# Fitting a nanobody to a DUF5615 domain

A strand on a protein's surface poses two chemical problems. A binder must pair with its backbone through hydrogen bonds, and must also accommodate the charged and nonpolar side chains around it. Here the target is a bacterial DUF5615 domain-containing protein, and the binder is a nanobody, numbered sequentially along its chain.

Target sequence: MRILLDEDIPIRFRLHFQKEVNVETVEYRGWKGLKNGALLYAAQEHFDVLVTMDNNIPDQQPLQRFKLSVVILRAPSKRLEDLLKLMPELESILSGLQVGQAVRIYPPE

Starting nanobody: DVQLVESGGGLVQPGGSLRLSCAASGDVSRIIKTGWYRQAPGKQRELVATITSGGTLKYADSVKGRFTISRDNAKNTVYLQMNSLRPEDTAVYYCNAEAPLTRYVNVDYWGQGTLVTVSS

In silico complex, binder last:
């Protein structure tokens, strides 16, 4: 499974995956600053999942037309420690994601 | 899975009315929010209206007072009544539904869209 982290995800988030997955960042790919439609078109040929904090992507983009899934992290902040609280749920759902699906992950209590 | 089918689009004159329908099938009992979005040519898709399973309604400012979202639970169908239509309401209208996948994870479902054209 090939995972792309959007530019709004702290780069160090990549280092905390416990499962054996391939994780890259938008910054490493040289795609920083691409608008969501262009990012999705570029990413879908190389990645299975886009992980982002941008809640607008599923609303703005017809994801059923794309060959990847989008996971939206609904953390209380962009701080790494807040995003890491969502990692267990993120990793638990990866195997069940369907192509063109968008999911929103919320913090545990 | 949930499947959504929109209907009711068409050509209408400015000031006219249309009612859109979004029929849901499959795992419909788990839907917690249904909504309408629209995408005009060359523009990003935008929220129009939502209704939650608890009955909470939300509208985009551009449609308040003209559009009404409602639900018929017996038919698993959500409606968008569009009144006082304007040329700028011309768009493809999409139905969206949100349902829990787990306690902390929600998934979205989308229909294929129905075209509304407001033109004289």
């Amino acid at each position: 499974m090939r995972i792309l982290l959007d530019e709004d995800i702290p780069i160090r988030f990549r280092l905390h995956f416990q499962k054996e997955v391939n994780v890259e960042t938008v910054e490493y790919r040289g795609w920083k600053g691409l608008k969501n439609g262009a990012l999705l078109y570029a990413a879908q040929e190389h990645f299975d999942v886009l992980v982002t904090m941008d809640n607008n992507i599923p609303d703005q983009q017809p994801l059923q037309r794309f060959k990847l899934s989008v996971v939206i992290l609904r953390a209380p902040s962009k701080r790494l420690e807040d995003l890491l609280k969502l990692m267990p749920e993120l990793e638990s759902i990866l195997s069940g994601l369907q192509v063109g699906q968008a999911v929103r992950i919320y913090p545990p209590e | 899975d949930v499947q959504l089918v929109e209907s009711g689009g068409g050509l209408v004159q400015p000031g006219g009315s249309l009612r859109l329908s979004c029929a849901a099938s499959g795992d419909v009992s788990r839907i917690i929010k249904t909504g309408w979005y629209r995408q005009a040519p060359g523009k990003q898709r935008e929220l129009v209206a939502t209704i939650t399973s608890g009955g909470t309604l939300k509208y985009a400012d551009s449609v308040k007072g003209r559009f009404t979202i409602s639900r018929d639970n017996a038919k698993n169908t959500v409606y968008l009544q569009m009144n006082s239509l304007r040329p700028e309401d011309t768009a493809v209208y999409y139905c969206n539904a949100e349902a829990p996948l787990t306690r902390y994870v929600n998934v979205d479902y989308w229909g294929q869209g129905t075209l509304v054209t407001v033109s004289s």

The nanobody's third hypervariable loop, CDR3, pairs with the target from Ala102 to Tyr106, while its framework meets the target's Pro58 to Gln64. All structures and outcomes here come from modelling, so they are plausible but untested predictions. Each variant is built on and compared with the incumbent, the best design so far. Substitutions always refer to the nanobody.

## Asp108→Trp

This CDR3 substitution is predicted to diminish binding. Aspartate forms a salt bridge with target Arg104, although it sits near the like charge of target Asp59. With tryptophan, the model finds no reliable placement for the nanobody, perhaps because the large ring is hard to accommodate.

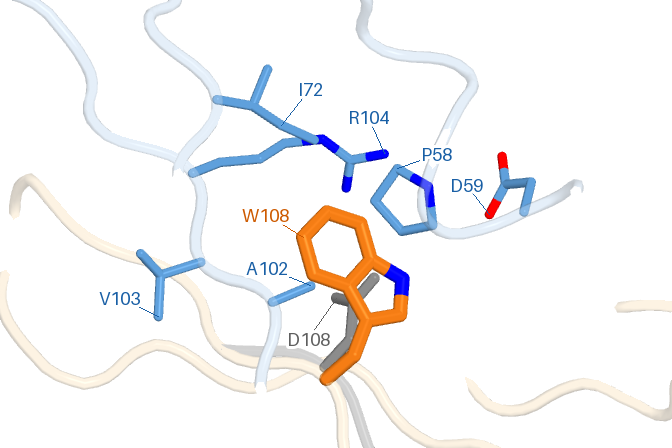
Asp108→Trp near target Pro58, Asp59 and Arg104, with the old side chain gray, the new one orange and target residues blue. Dashes in these pictures mark polar contacts in a single prediction; some don't hold up in repeat predictions, and the text doesn't count them.

## Asp108→Leu

Leucine scores above the starting design and joins the incumbent. It keeps the backbone hydrogen bond to target Ala102 and nestles against target Pro58, Ala102 and Arg104. The charge beside target Asp59 disappears, and nanobody Glu98 takes over the salt bridge to target Arg104. These gains apparently outweigh the loss of framework Arg45's hydrogen bonds to the target backbone.

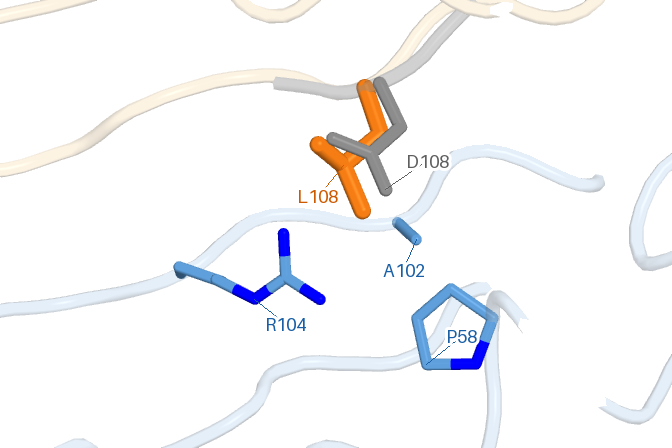
Asp108→Leu with target Pro58, Ala102 and Arg104.

## Asn106→Gly

The variant scores level with the incumbent and is not kept. Glycine preserves this CDR3 position's backbone bond to target Arg104 but gives up contact with target Tyr106; nanobody Asp1 also loses a hydrogen bond to target Gln98. The asparagine side chain seems dispensable.

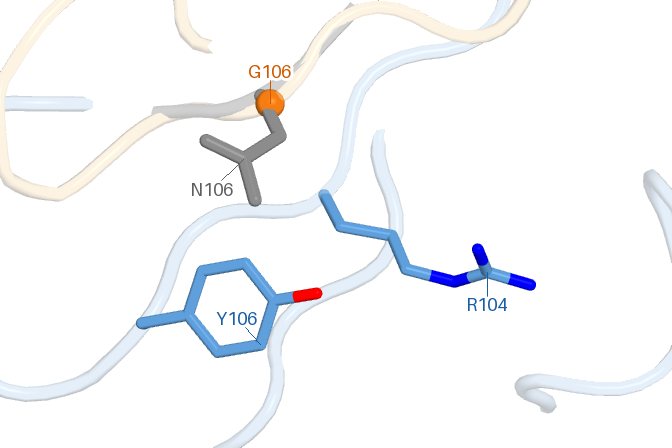
Asn106→Gly with target Arg104 and Tyr106.

## Tyr104→Leu

This substitution is predicted to boost binding and is carried forward. Both CDR3 residues lie against target Glu89 and Pro108 and pair with the backbone of target Tyr106. A smaller aliphatic group may fit more comfortably, but the contacts do not explain the gain.

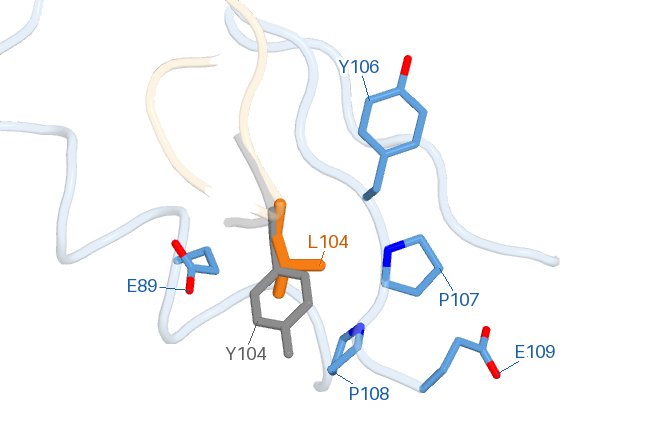
Tyr104→Leu with target Glu89, Tyr106 and Pro108.

## Val105→Trp/Val107→Ser

The pair scores far below the incumbent. In CDR3, Val105 touches target Glu89, Ile93 and Ile105, while Val107 meets target Gln101. After substitution, no convincing complex forms in the model. Crowding by tryptophan or loss of nonpolar surface with serine could be responsible; the two cannot be separated.

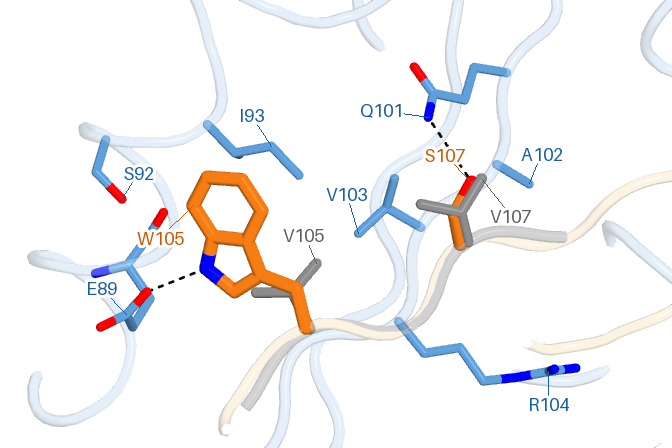
Val105→Trp/Val107→Ser near target Glu89, Ile93, Gln101 and Val103.

## Asn96→Ser/Pro100→Arg

Together, these CDR3 substitutions are predicted to boost binding greatly, and both enter the incumbent. Asn96 only grazes target Asp59, and neither Pro100 nor the new residues contact the target consistently. Elsewhere, nanobody Arg45 regains its hydrogen bonds to the backbone of target Pro58, Asp59 and Gln61, while its contact with target Pro62 and nanobody Val105's with target Val103 fade. An indirect effect on loop shape is plausible, but neither substitution can be credited alone.

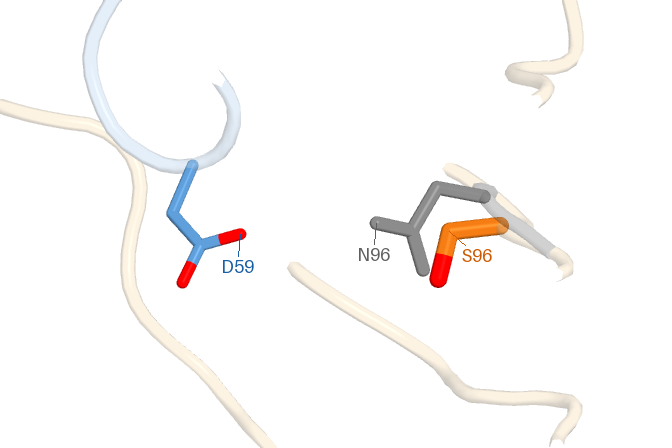
Asn96→Ser with target Asp59.

## Leu108→Phe

Predicted binding is essentially unchanged, so leucine stays. The ring retains leucine's partners and also reaches target Val103. The framework gains contacts with target Pro62 and Gln64, but loses its touch on target Gln60 and some of Arg45's hydrogen bonds, apparently an even trade.

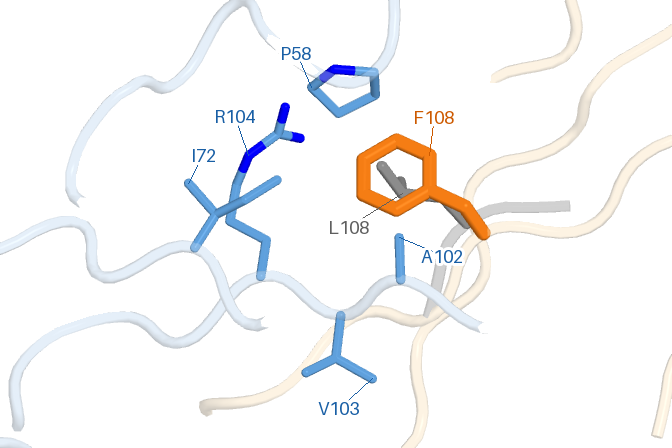
Leu108→Phe with target Pro58, Ala102, Val103 and Arg104.

## Leu104→Tyr/Leu108→Asp

Restoring both starting residues gives a variant that scores far below the incumbent. Tyrosine lacks the contact that leucine now makes with target Pro107. Aspartate recovers its salt bridge to target Arg104, but leaves target Pro58 and again puts negative charge beside target Asp59. The result agrees with the earlier gain from each leucine.

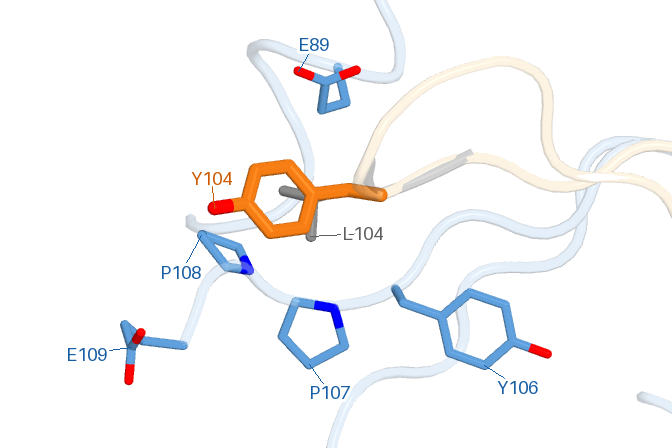
Leu104→Tyr with target Glu89, Pro107 and Pro108.

## Leu104→Arg/Leu108→Trp

This combination is predicted to diminish binding sharply. The new arginine forms a salt bridge with target Glu89 but loses target Pro107. Tryptophan, this time in a defined complex, misses target Pro58, and some hydrogen bonds from nanobody Arg45 disappear. The added charge pair evidently cannot offset the combined losses.

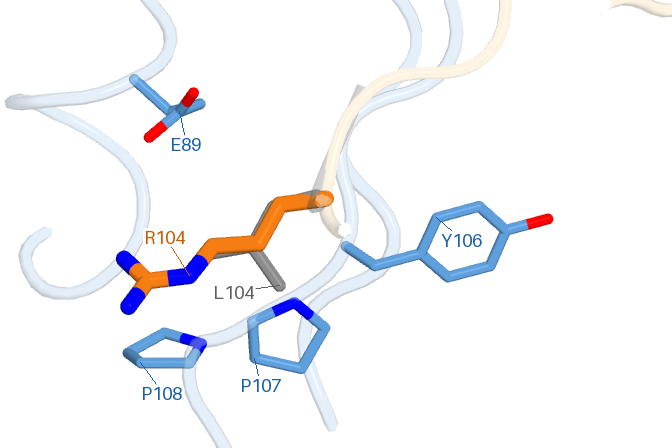
Leu104→Arg with target Glu89, Pro107 and Pro108.

## Leu104→Lys

Lysine scores below the incumbent. It still lies against target Glu89 and Pro108, but forms no salt bridge and lets go of target Pro107. A nearby opposite charge does not guarantee an ion pair, and leucine's compact branch probably suits the prolines better.

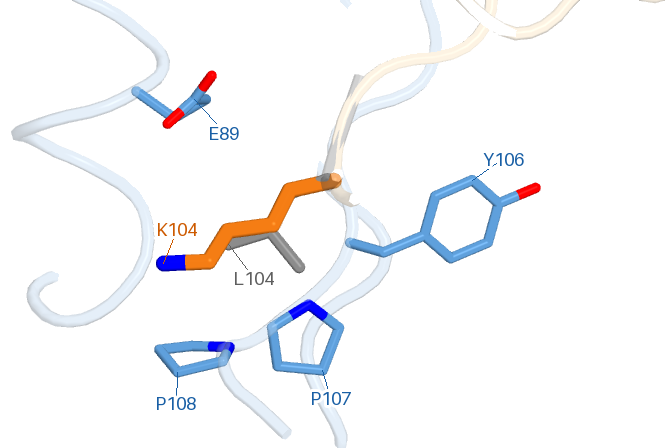
Leu104→Lys with target Glu89, Pro107 and Pro108.

## Leu101→Glu

A glutamate at this CDR3 position is predicted to diminish binding. Leucine just brushes target Ile93, whereas glutamate finds no lasting partner. That faint nonpolar contact may matter, or leucine may support the loop; the contacts leave this open.

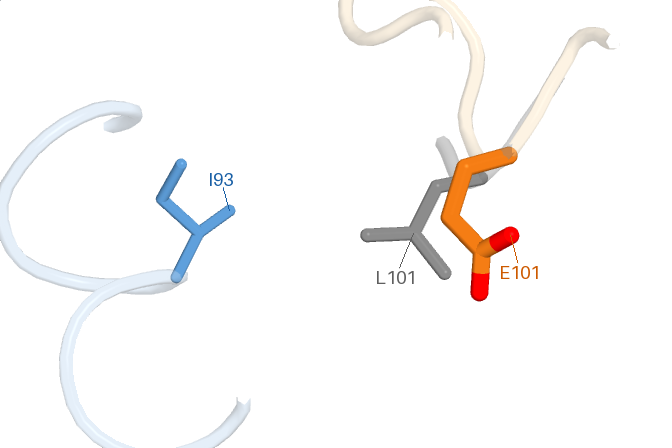
Leu101→Glu with target Ile93.

## Leu101→Thr/Leu108→Ile

The incumbent scores above this variant. Threonine loses the light touch on target Ile93. Isoleucine keeps leucine's partners, yet nanobody Arg45 exchanges its hydrogen bonds to the target backbone for contact with target Pro62. Either substitution could contribute.

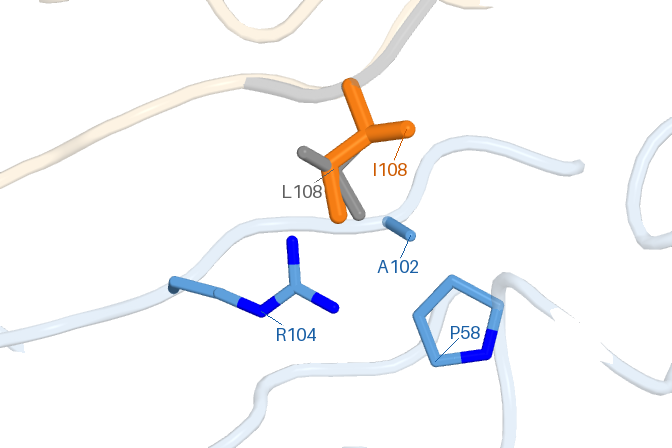
Leu108→Ile with target Pro58, Ala102 and Arg104.

## Leu108→Met

Methionine is predicted to diminish binding. Its flexible chain meets target Ala102 and Arg104 but not Pro58, and nanobody Arg45 loses its bonds to the target backbone. Being nonpolar seems insufficient here without a suitable shape.

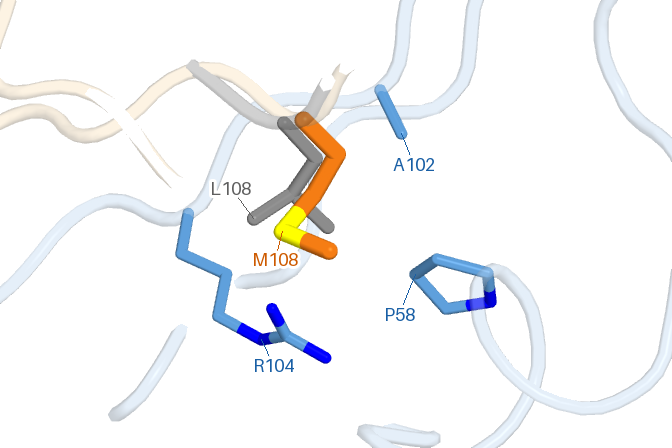
Leu108→Met with target Pro58, Ala102 and Arg104.

## Leu108→Asp

On its own, this reversion scores below the incumbent. The salt bridge to target Arg104 returns, along with the likely repulsion from target Asp59. Contact with target Pro58 goes, and nanobody Leu104 and Val105 lose target Pro107 and Ile105, respectively. The drop is smaller than when Tyr104 is also restored, again favoring leucine there.

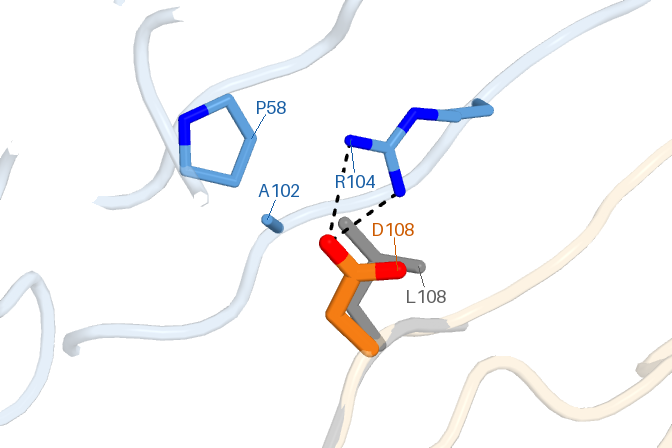
Leu108→Asp with target Pro58, Ala102 and Arg104.

## Leu108→Ile

Isoleucine alone also scores below the incumbent. It touches the same target residues as leucine, and only the contact between nanobody Gln44 and target Gln60 is lost. Branching closer to the backbone may alter the fit, though the contacts say little.

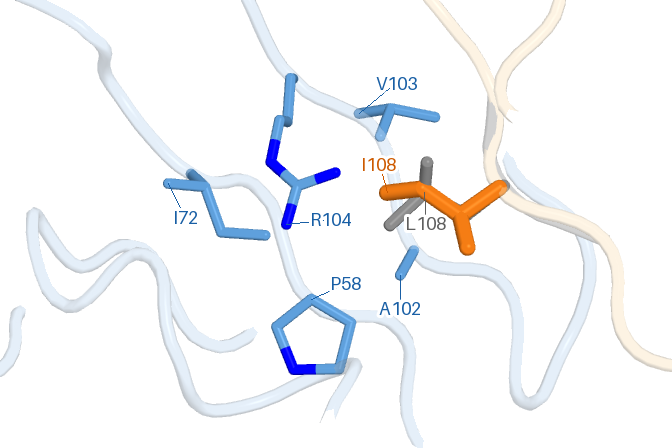
Leu108→Ile with target Pro58, Ile72, Ala102 and Arg104.

## Asn106→Gln

Lengthening this side chain is predicted to diminish binding. Glutamine keeps asparagine's contacts and adds a hydrogen bond to target Tyr106. However, nanobody Gln44 leaves target Gln60, and nanobody Arg45 loses its bonds to target Pro58 and Asp59. The local gain may cost the framework its seating.

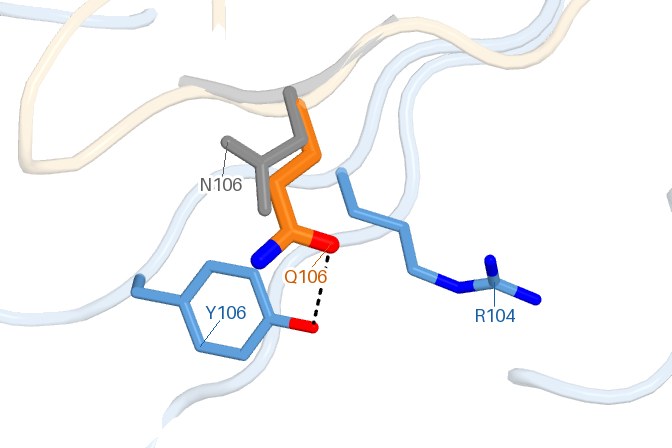
Asn106→Gln with target Arg104 and Tyr106.

## Leu104→Arg/Leu108→Asp

With both leucines replaced by charged residues, the variant scores below the incumbent. The new arginine touches target Pro108 but loses target Glu89 and Pro107. Aspartate abandons target Pro58 and pairs with target Arg104 near target Asp59, while nanobody Glu98 loses its salt bridge. One ion pair thus merely replaces another.

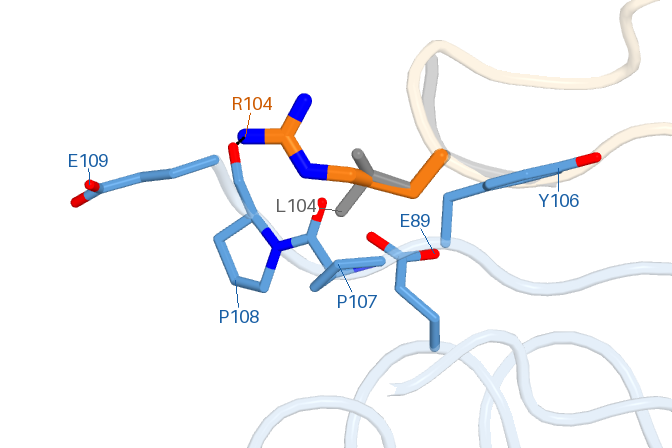
Leu104→Arg with target Glu89, Pro107 and Pro108.

## Leu108→Val

The model predicts that valine diminishes binding. It keeps the backbone bond and contact with target Ala102 but seems too short to reach target Pro58 or Arg104. Nanobody Arg45 again loses its hydrogen bonds to the target backbone.

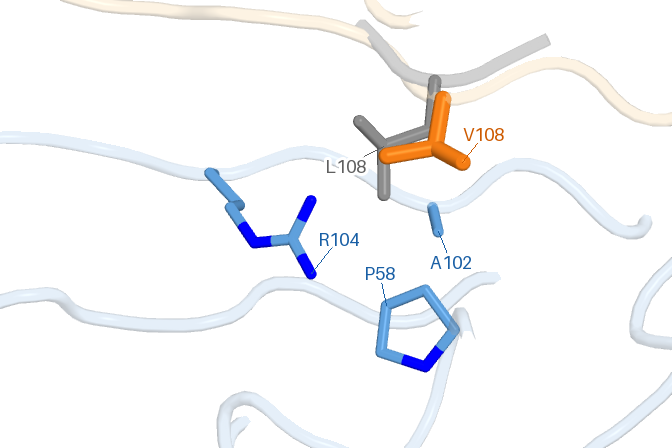
Leu108→Val with target Pro58, Ala102 and Arg104.

## The resulting design

The best design carries Asn96→Ser/Pro100→Arg/Tyr104→Leu/Asp108→Leu. It scores far above the start, and its interface is modelled with confidence.

Final nanobody: DVQLVESGGGLVQPGGSLRLSCAASGDVSRIIKTGWYRQAPGKQRELVATITSGGTLKYADSVKGRFTISRDNAKNTVYLQMNSLRPEDTAVYYCSAEARLTRLVNVLYWGQGTLVTVSS

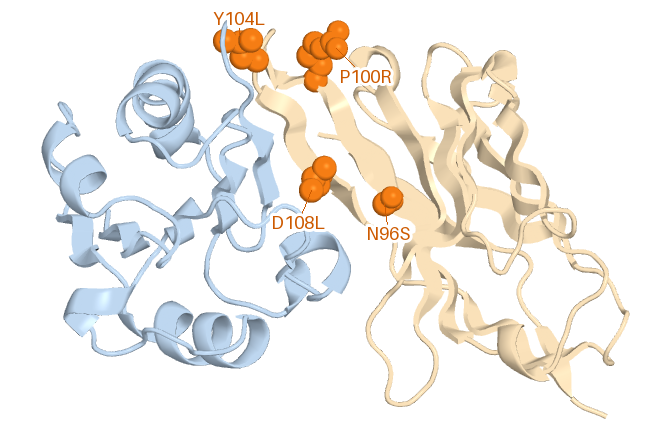
The final complex, with the target pale blue, the nanobody pale orange and side chains that differ from the start as orange spheres.

## What this target wants

The predictions favor a CDR3 whose positions 104, 106 and 108 pair with the backbone of target Tyr106, Arg104 and Ala102. Position 108 prefers a nonpolar side chain that reaches target Pro58: leucine or phenylalanine, rather than aspartate, tryptophan, methionine, isoleucine or valine. Nanobody Glu98 can then supply the countercharge for target Arg104.

Position 104 favors leucine beside the target's prolines over tyrosine or a positive charge. Position 106 accepts asparagine or glycine but fares worse with glutamine. The nanobody's Leu101, Val105 and Val107 are best retained, although the valines are tested only together. Its Ser96 and Arg100 are favored as a pair, despite making no consistent target contact.

In the framework, the favored design holds Tyr37 and Trp110 against target Asp59, Gln44 against target Gln60, and Arg45 bonded to the neighboring target backbone. The predictions argue against adding a salt bridge or hydrogen bond at the expense of this overall fit.